A phenylalanine juts from a short helix on this target, a single-stranded DNA endonuclease from Sphingomonadales. It marks one side of a site built largely from loops, where greasy side chains mix with acidic ones. Our binder is a 66-residue minibinder that lays two helices across this surface.

Target sequence: MILLEPQHKEALRANSLARRSAQEEGRREPDCVPVVKFFNPVGAATWLATELDDDGDTLFGLADLGFGCPELGSFSLMEIESVRLPYGLRIERDIGFEGLFPLSAWANAARIAGSIIDAQFVIADIVRSTSPTPSEAPASDENPPETNDNSDG

Starting binder: VRSRRRRRAEARLAFYRAQRRFRRRMNAIYRGAYRGGRPPDPEDREKMAEIIEDTLEAYLAYKAAQ

Co-folded model of the target and the binder:
Amino acid sequence: MILLEPQHKEALRANSLARRSAQEEGRREPDCVPVVKFFNPVGAATWLATELDDDGDTLFGLADLGFGCPELGSFSLMEIESVRLPYGLRIERDIGFEGLFPLSAWANAARIAGSIIDAQFVIADIVRSTSPTPSEAPASDENPPETNDNSDG
Amino acid sequence: VRSRRRRRAEARLAFYRAQRRFRRRMNAIYRGAYRGGRPPDPEDREKMAEIIEDTLEAYLAYKAAQ
């Protein structure tokens, strides 16, 4: 699987440029919503990314390697792509992921809950409890793009 | 009007729950070994392999539904 498609790189770079613009003008840096989530299919390692540097490799976001220490910081796309897992598996992008909230909210939820995995349940509960109508599809119902009628609803 | 979208969403939630179980079970093993003043032993590693296999099954079911 390709971890970053052109639309992801565009959004991540736009966020990086917005942060730099704010720094240059002495404004408060934006608190971006995560664009993508990566995960270990047979592990607990999880990454949320908001920015991509000009080198096309250095991401910024929230990283949780599965040992109870989710941390904001930089991580390498190539390093994540190079990971080899049991059964011939690789790190994947969560196609159904929706960022929903700023990175700081994710970092706080992950710190309290002890993981990004558990923070996802916290975030999903907040979205469900604030929905205007109980019959509406939850945010976690959105699926990866397919060419079929499944996206027509 | 059952949709592929609903089945995909259910499979994704089941996989997220499997990831949460993975984390909790692995952490329990590491905490137990740490409190015992030792690294994970061969018995712990057998349990770890089982936890990985359970997660693989959930992942394969999730991928098949996508």
């Amino acid at each position: 699987m390709i971890l970053l498609e052109p639309q992801h790189k565009e959004a991540l770079r736009a966020n990086s440029l917005a942060r730099r613009s704010a720094q240059e003008e002495g404004r408060r840096e934006p608190d971006c919503v995560p664009v993508v989530k990566f995960f270990n299919p047979v592990g607990a390692a999880t990454w949320l990314a908001t920015e991509l540097d000009d080198d096309g490799d250095t991401l910024f976001g929230l990283a949780d390697l599965g040992f109870g220490c989710p941390e904001l910081g930089s991580f390498s796309l190539m390093e994540i792509e190079s990971v080899r897992l049991p059964y011939g598996l690789r790190i994947e992008r969560d196609i159904g992921f929706e960022g929903l909230f700023p990175l700081s909210a994710w970092a706080n939820a992950a710190r309290i809950a002890g993981s990004i995995i558990d923070a996802q349940f916290v975030i999903a509960d907040i979205v469900r409890s604030t929905s205007p109508t109980p019959s509406e599809a939850p945010a976690s119902d959105e699926n990866p793009p397919e060419t079929n009628d499944n996206s027509d609803g | 009007v059952r949709s592929r979208r609903r089945r995909r969403a259910e499979a994704r939630l089941a996989f997220y729950r499997a990831q949460r179980r993975f984390r909790r079970r692995m952490n329990a093993i590491y905490r137990g070994a740490y409190r015992g003043g030792r690294p994970p032993d061969p018995e712990d590693r057998e349990k770890m392999a089982e936890i990985i296999e359970d997660t693989l099954e959930a992942y394969l079911a999730y991928k098949a539904a996508q």

That phenylalanine is the target's F121. Each mutant below carries one replacement in the binder and is compared with the parent, the best design up to that point. All structures and binding changes are computer predictions, not measurements.

## Mutant 1: R12Y

R12Y is predicted to diminish binding sharply. On the binder's first helix, R12 rests against target G96, whereas the tyrosine hydrogen-bonds to target Q120. The binder moves, losing Y16's hydrogen bond to target D94 and R17's contact with F121. The rigid ring may fit poorly here.

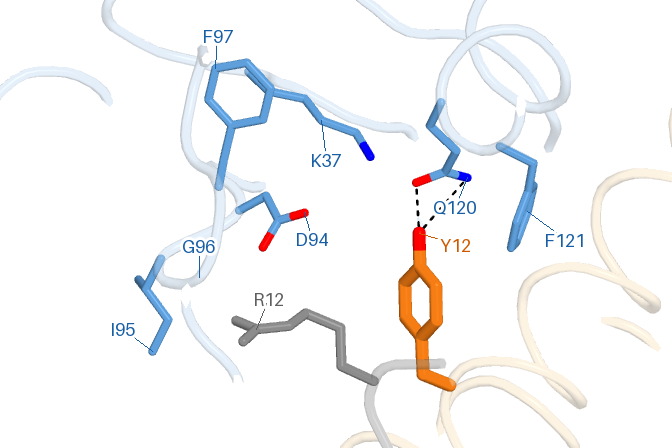
R12Y near target D94, G96 and Q120, with the old side chain gray, the new one orange and target residues blue. Only one of the repeated predictions is pictured each time, with dashes for its possible hydrogen bonds; the text goes by what most predictions agree on, which may be fewer bonds.

## Mutant 2: R4Q

R4Q makes little difference in silico. Neither side chain keeps hold of the target from this spot near the binder's N-terminus, so the charge seems dispensable.

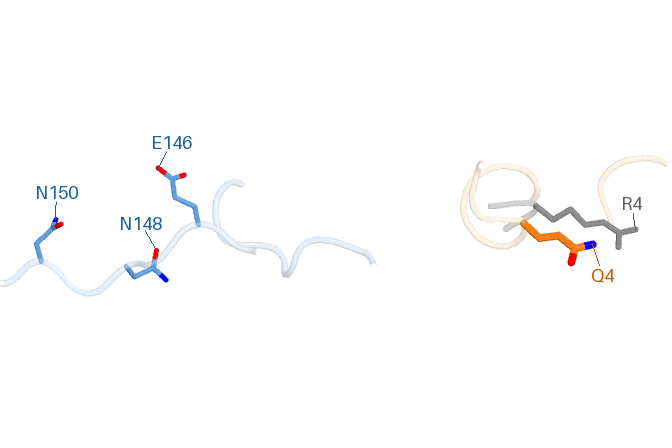
R4Q with target E146, N148 and N150.

## Mutant 3: L56M

L56M is computed to be unfavorable. On the second helix, leucine sits against the target's hydrophobic V42 and Y87. Methionine keeps both and reaches L89, while binder Y59, Y62 and Q66 also gain contacts. These gains leave the decline unexplained.

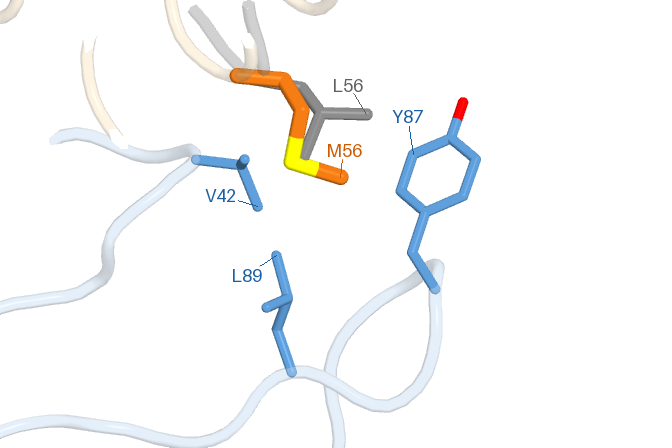
L56M beside target V42, Y87 and L89.

## Mutant 4: Y59K

With Y59K, predicted binding diminishes drastically. This second-helix tyrosine lies against target P41, L89 and E92 and hydrogen-bonds to E92. Lysine could in principle pair with that glutamate, but the model can no longer place the binder reliably. A positive charge is apparently no substitute for the ring and its hydroxyl.

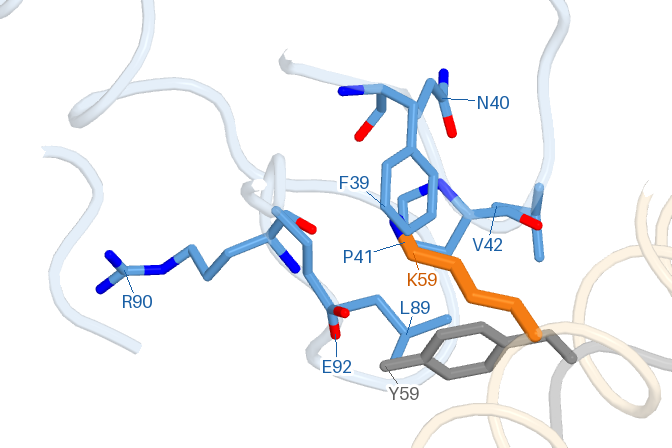
Y59K laid onto the parent's pose, near target P41, L89 and E92.

## Mutant 5: E53W

E53W underperforms in silico. The glutamate only grazes target Y87, while tryptophan settles against it. The binder repositions, making new contacts through R12, Y59 and Y62 but parting Y59 from target L89. That rearrangement may cost more than the aromatic contact earns.

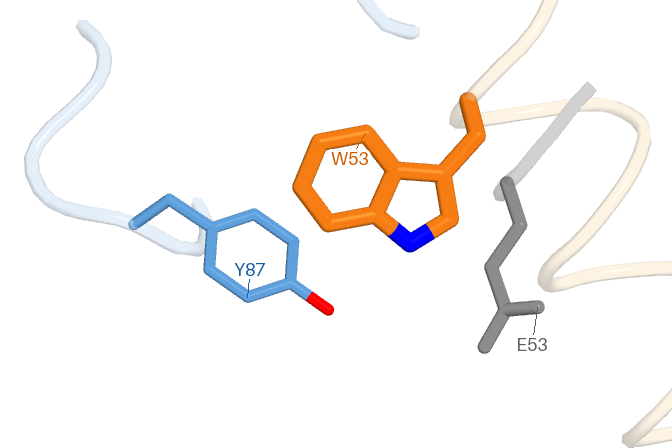
E53W beside target Y87.

## Mutant 6: Y16L

Y16L is predicted to boost binding. The first-helix tyrosine touches target F121 and D94, hydrogen-bonding to the latter. Leucine keeps only F121, a good partner for a nonpolar side chain. Binder R12 now forms a salt bridge with D94, despite coming near the target's positive K37, so the smaller residue may be making room for a better pairing. This mutant becomes the parent.

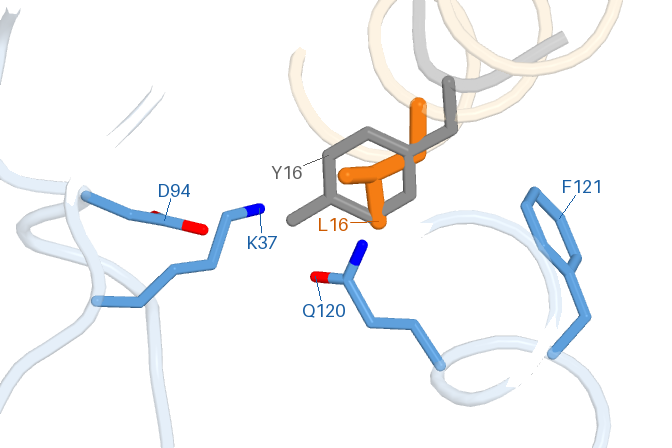
Y16L among target K37, D94, Q120 and F121.

## Mutant 7: R20S

Predicted binding holds level with R20S. The arginine lies along target D118 and F121 from the first helix. Serine instead hydrogen-bonds to D118, and binder N27 gains a hydrogen bond to the backbone of target G66. The exchange looks even, and the parent stays.

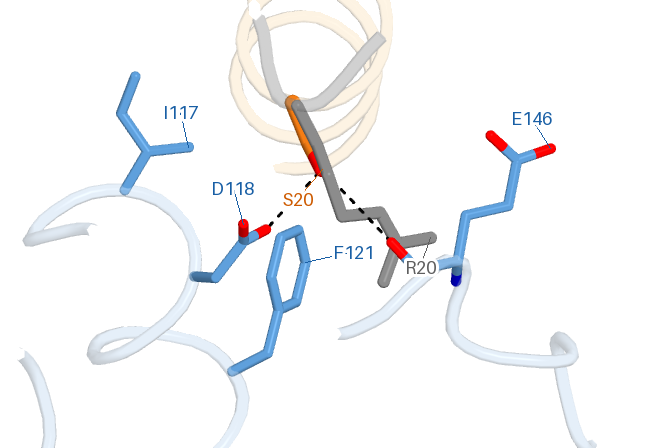
R20S near target I117, D118 and F121.

## Mutant 8: L56M

L56M, now alongside L16, underperforms its parent in silico. Methionine again adds target L89 to leucine's V42 and Y87. One possible reason is that its flexible chain is costly to hold still.

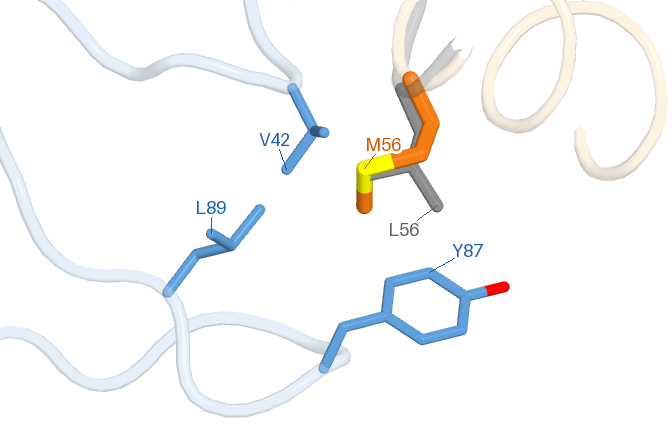
L56M on the Y16L background, with target V42, Y87 and L89.

## Mutant 9: Y59M

Y59M is computed to be highly unfavorable. Methionine is hydrophobic, but has neither a flat face for target P41 and L89 nor a hydroxyl for E92. As with lysine, no trustworthy binding arrangement emerges, which suggests that greasiness alone is not enough.

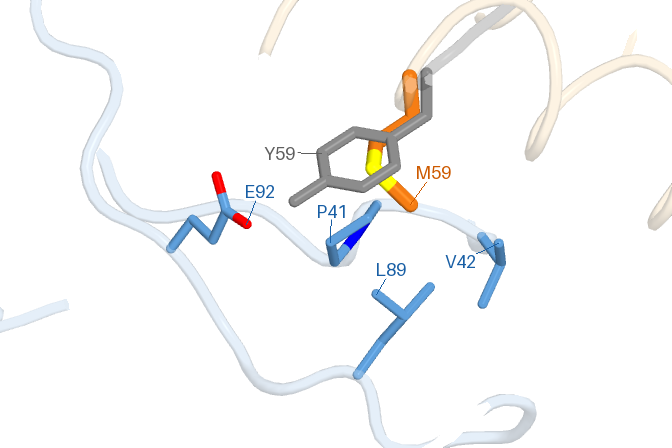
Y59M laid onto the parent's pose, near target P41, V42, L89 and E92.

## Mutant 10: L56Y

L56Y outperforms the parent in silico. Tyrosine retains leucine's contacts with target V42 and Y87 and extends to L89. Methionine reaches the same residues, so the advantage probably lies in how a broad, rigid ring covers them. The new parent carries both Y16L and L56Y.

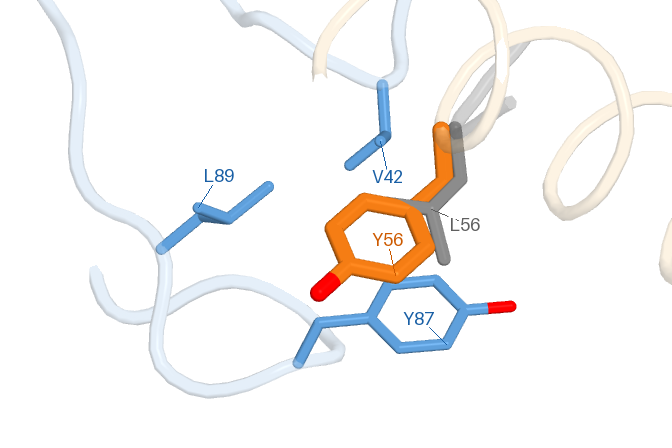
L56Y against target V42, Y87 and L89.

## Mutant 11: Y30F

Y30F is computed to be roughly neutral. Late in the first helix, tyrosine leans on target F67, while phenylalanine finds no lasting partner. This outlying contact seems to contribute little, and Y30 stays.

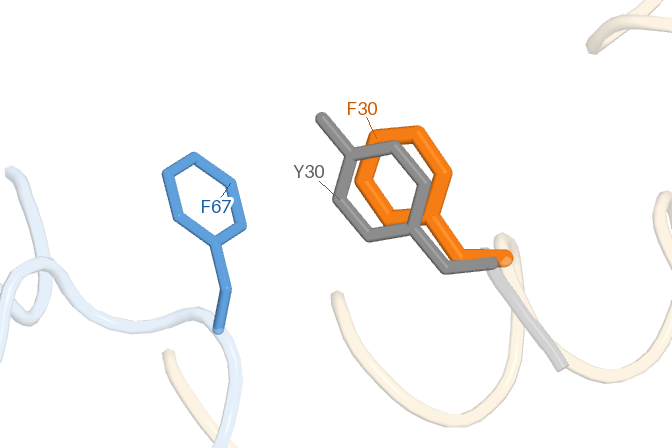
Y30F near target F67.

## Mutant 12: Q19W

Q19W is predicted to diminish binding substantially. From the middle of the first helix, glutamine touches target I117. Tryptophan keeps that contact, presses against G43 and A44, and hydrogen-bonds to the backbone at N40 and G43. Binder L16 reaches I117, and binder R23 leaves target D118 for D64 and G66. Crowding against the loop is a plausible cause, though the contacts do not establish it.

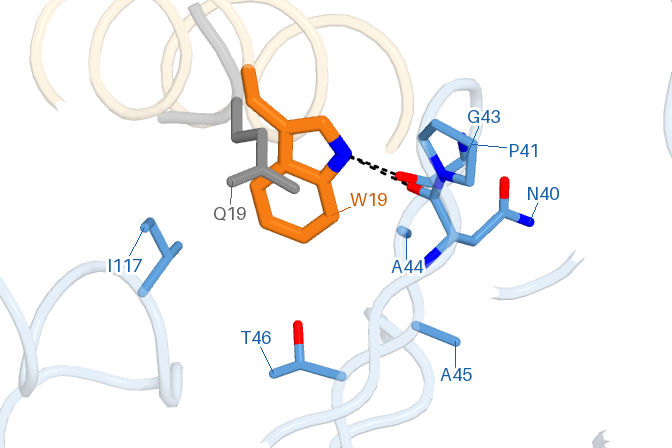
Q19W among target N40, G43, A44 and I117.

## Mutant 13: R20S

On the current parent, R20S leaves predicted binding about where it is. Serine again swaps arginine's contacts with target D118 and F121 for a hydrogen bond to D118. Binder R12 and Q19 add hydrogen bonds to target Q120 and the G43 backbone, respectively, with no net benefit. R20 remains.

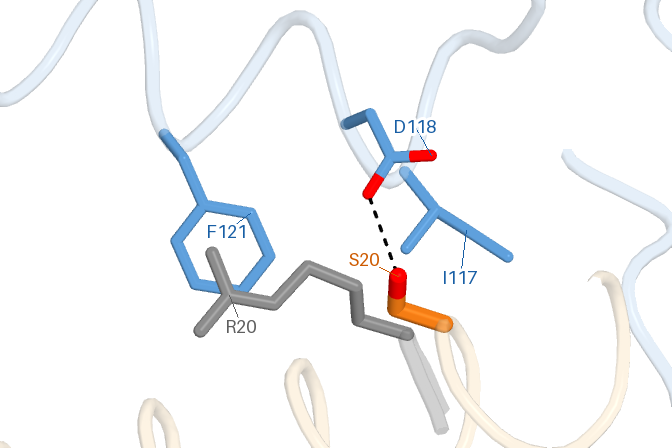
R20S on the Y16L/L56Y background, with target I117, D118 and F121.

## Mutant 14: K63R

K63R performs on a par with the parent in silico. Near the end of the second helix, lysine forms a salt bridge with target E92 that arginine does not sustain. The bridge may be worth little, as is common for exposed charge pairs.

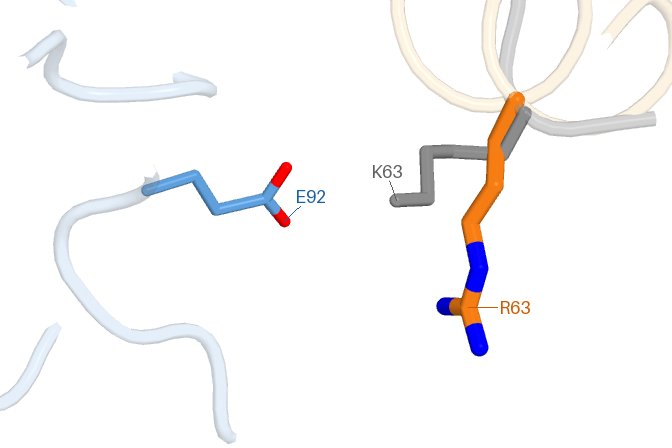
K63R near target E92.

## Mutant 15: R2M

R2M has no appreciable computed effect. At the binder's N-terminal tip, neither arginine nor methionine engages the target consistently.

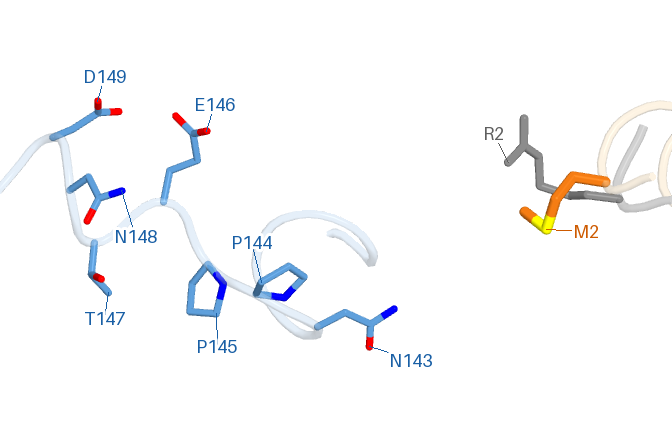
R2M with the target stretch from N143 to D149.

## Mutant 16: R2I

R2I is neutral in silico. Isoleucine also stays clear of the target, and a new contact between binder R12 and target D94 brings no evident gain. The parent keeps R2.

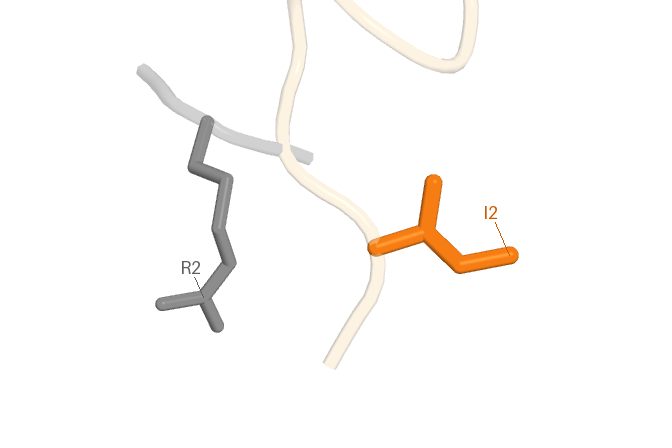
R2I, with the old binder laid onto the new pose and no target residue close enough to draw.

## Mutant 17: R23E

R23E scarcely alters predicted binding. This first-helix arginine touches target A44 and S115, hydrogen-bonds to S115 and the G114 backbone, and forms a salt bridge with D118. Glutamate keeps the A44 contact and the S115 hydrogen bond but brings negative charge near D64 and D118, and binder R20 lets go of D118.

New contacts from binder L16 to target I117 and from binder Q19 to the target's G43 backbone may compensate, although the tolerance is not fully explained. The replacement is not kept.

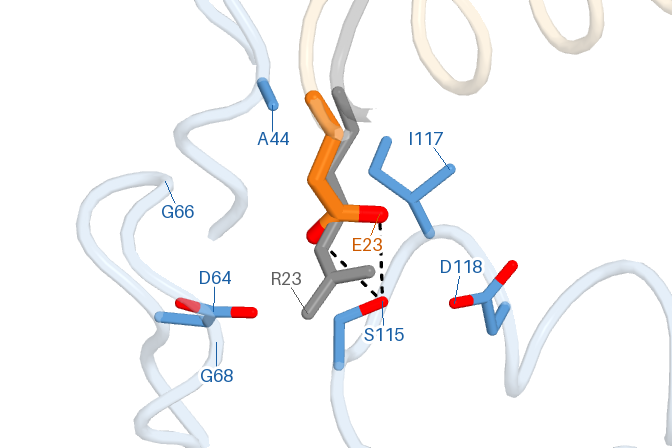
R23E among target A44, D64, S115 and D118.

## Mutant 18: R17P

R17P is computed to be unfavorable. Both side chains touch target F121, and binder R12 adds a contact with target D94, so the contacts offer no explanation. Proline lacks a backbone NH and probably strains the first helix.

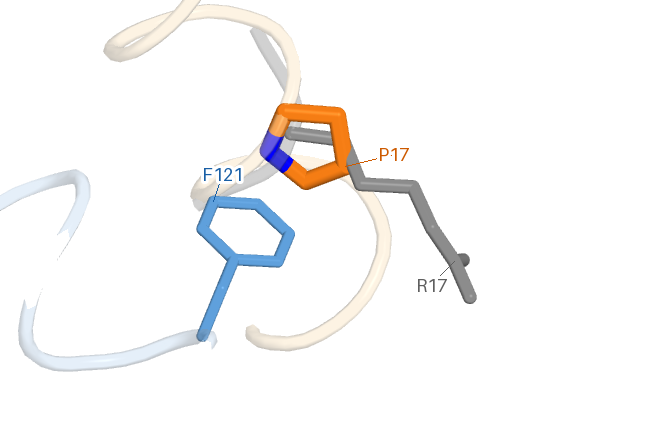
R17P beside target F121.

## What the target wants

The best design overall carries Y16L and L56Y. It outperforms the starting binder in silico, and its interface is modelled with confidence.

Final binder: VRSRRRRRAEARLAFLRAQRRFRRRMNAIYRGAYRGGRPPDPEDREKMAEIIEDTYEAYLAYKAAQ

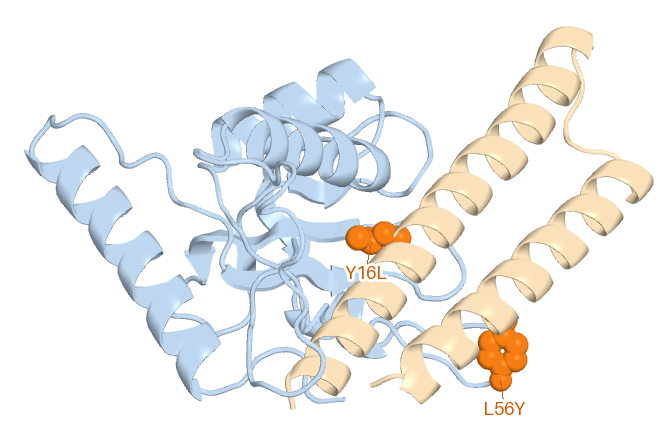
The final complex, with the target pale blue, the binder pale orange and the side chains that differ from the start as orange spheres.

On the binder's second helix, the predictions favor a pair of tyrosines. Y59 covers target P41 and L89 while hydrogen-bonding to E92, and Y56 spreads over target V42, Y87 and L89.

On the first helix, they favor leucine at 16 against target F121, arginine at 12 to pair with target D94, and the modest glutamine at 19 beside target I117. Binder F15 lies on target F39 and P41, and binder F22 on the target's V42 to A44 loop, though neither is tested by replacement. Binder positions 2, 4, 20, 23, 30 and 63 tolerate the changes tried, even when a salt bridge is lost.

The models argue against large rings at binder positions 12, 19 and 53, methionine at 56, lysine or methionine at 59, and proline at 17. Extra contacts alone are a poor guide: what this target is predicted to reward is well-fitted nonpolar and aromatic side chains on intact helices.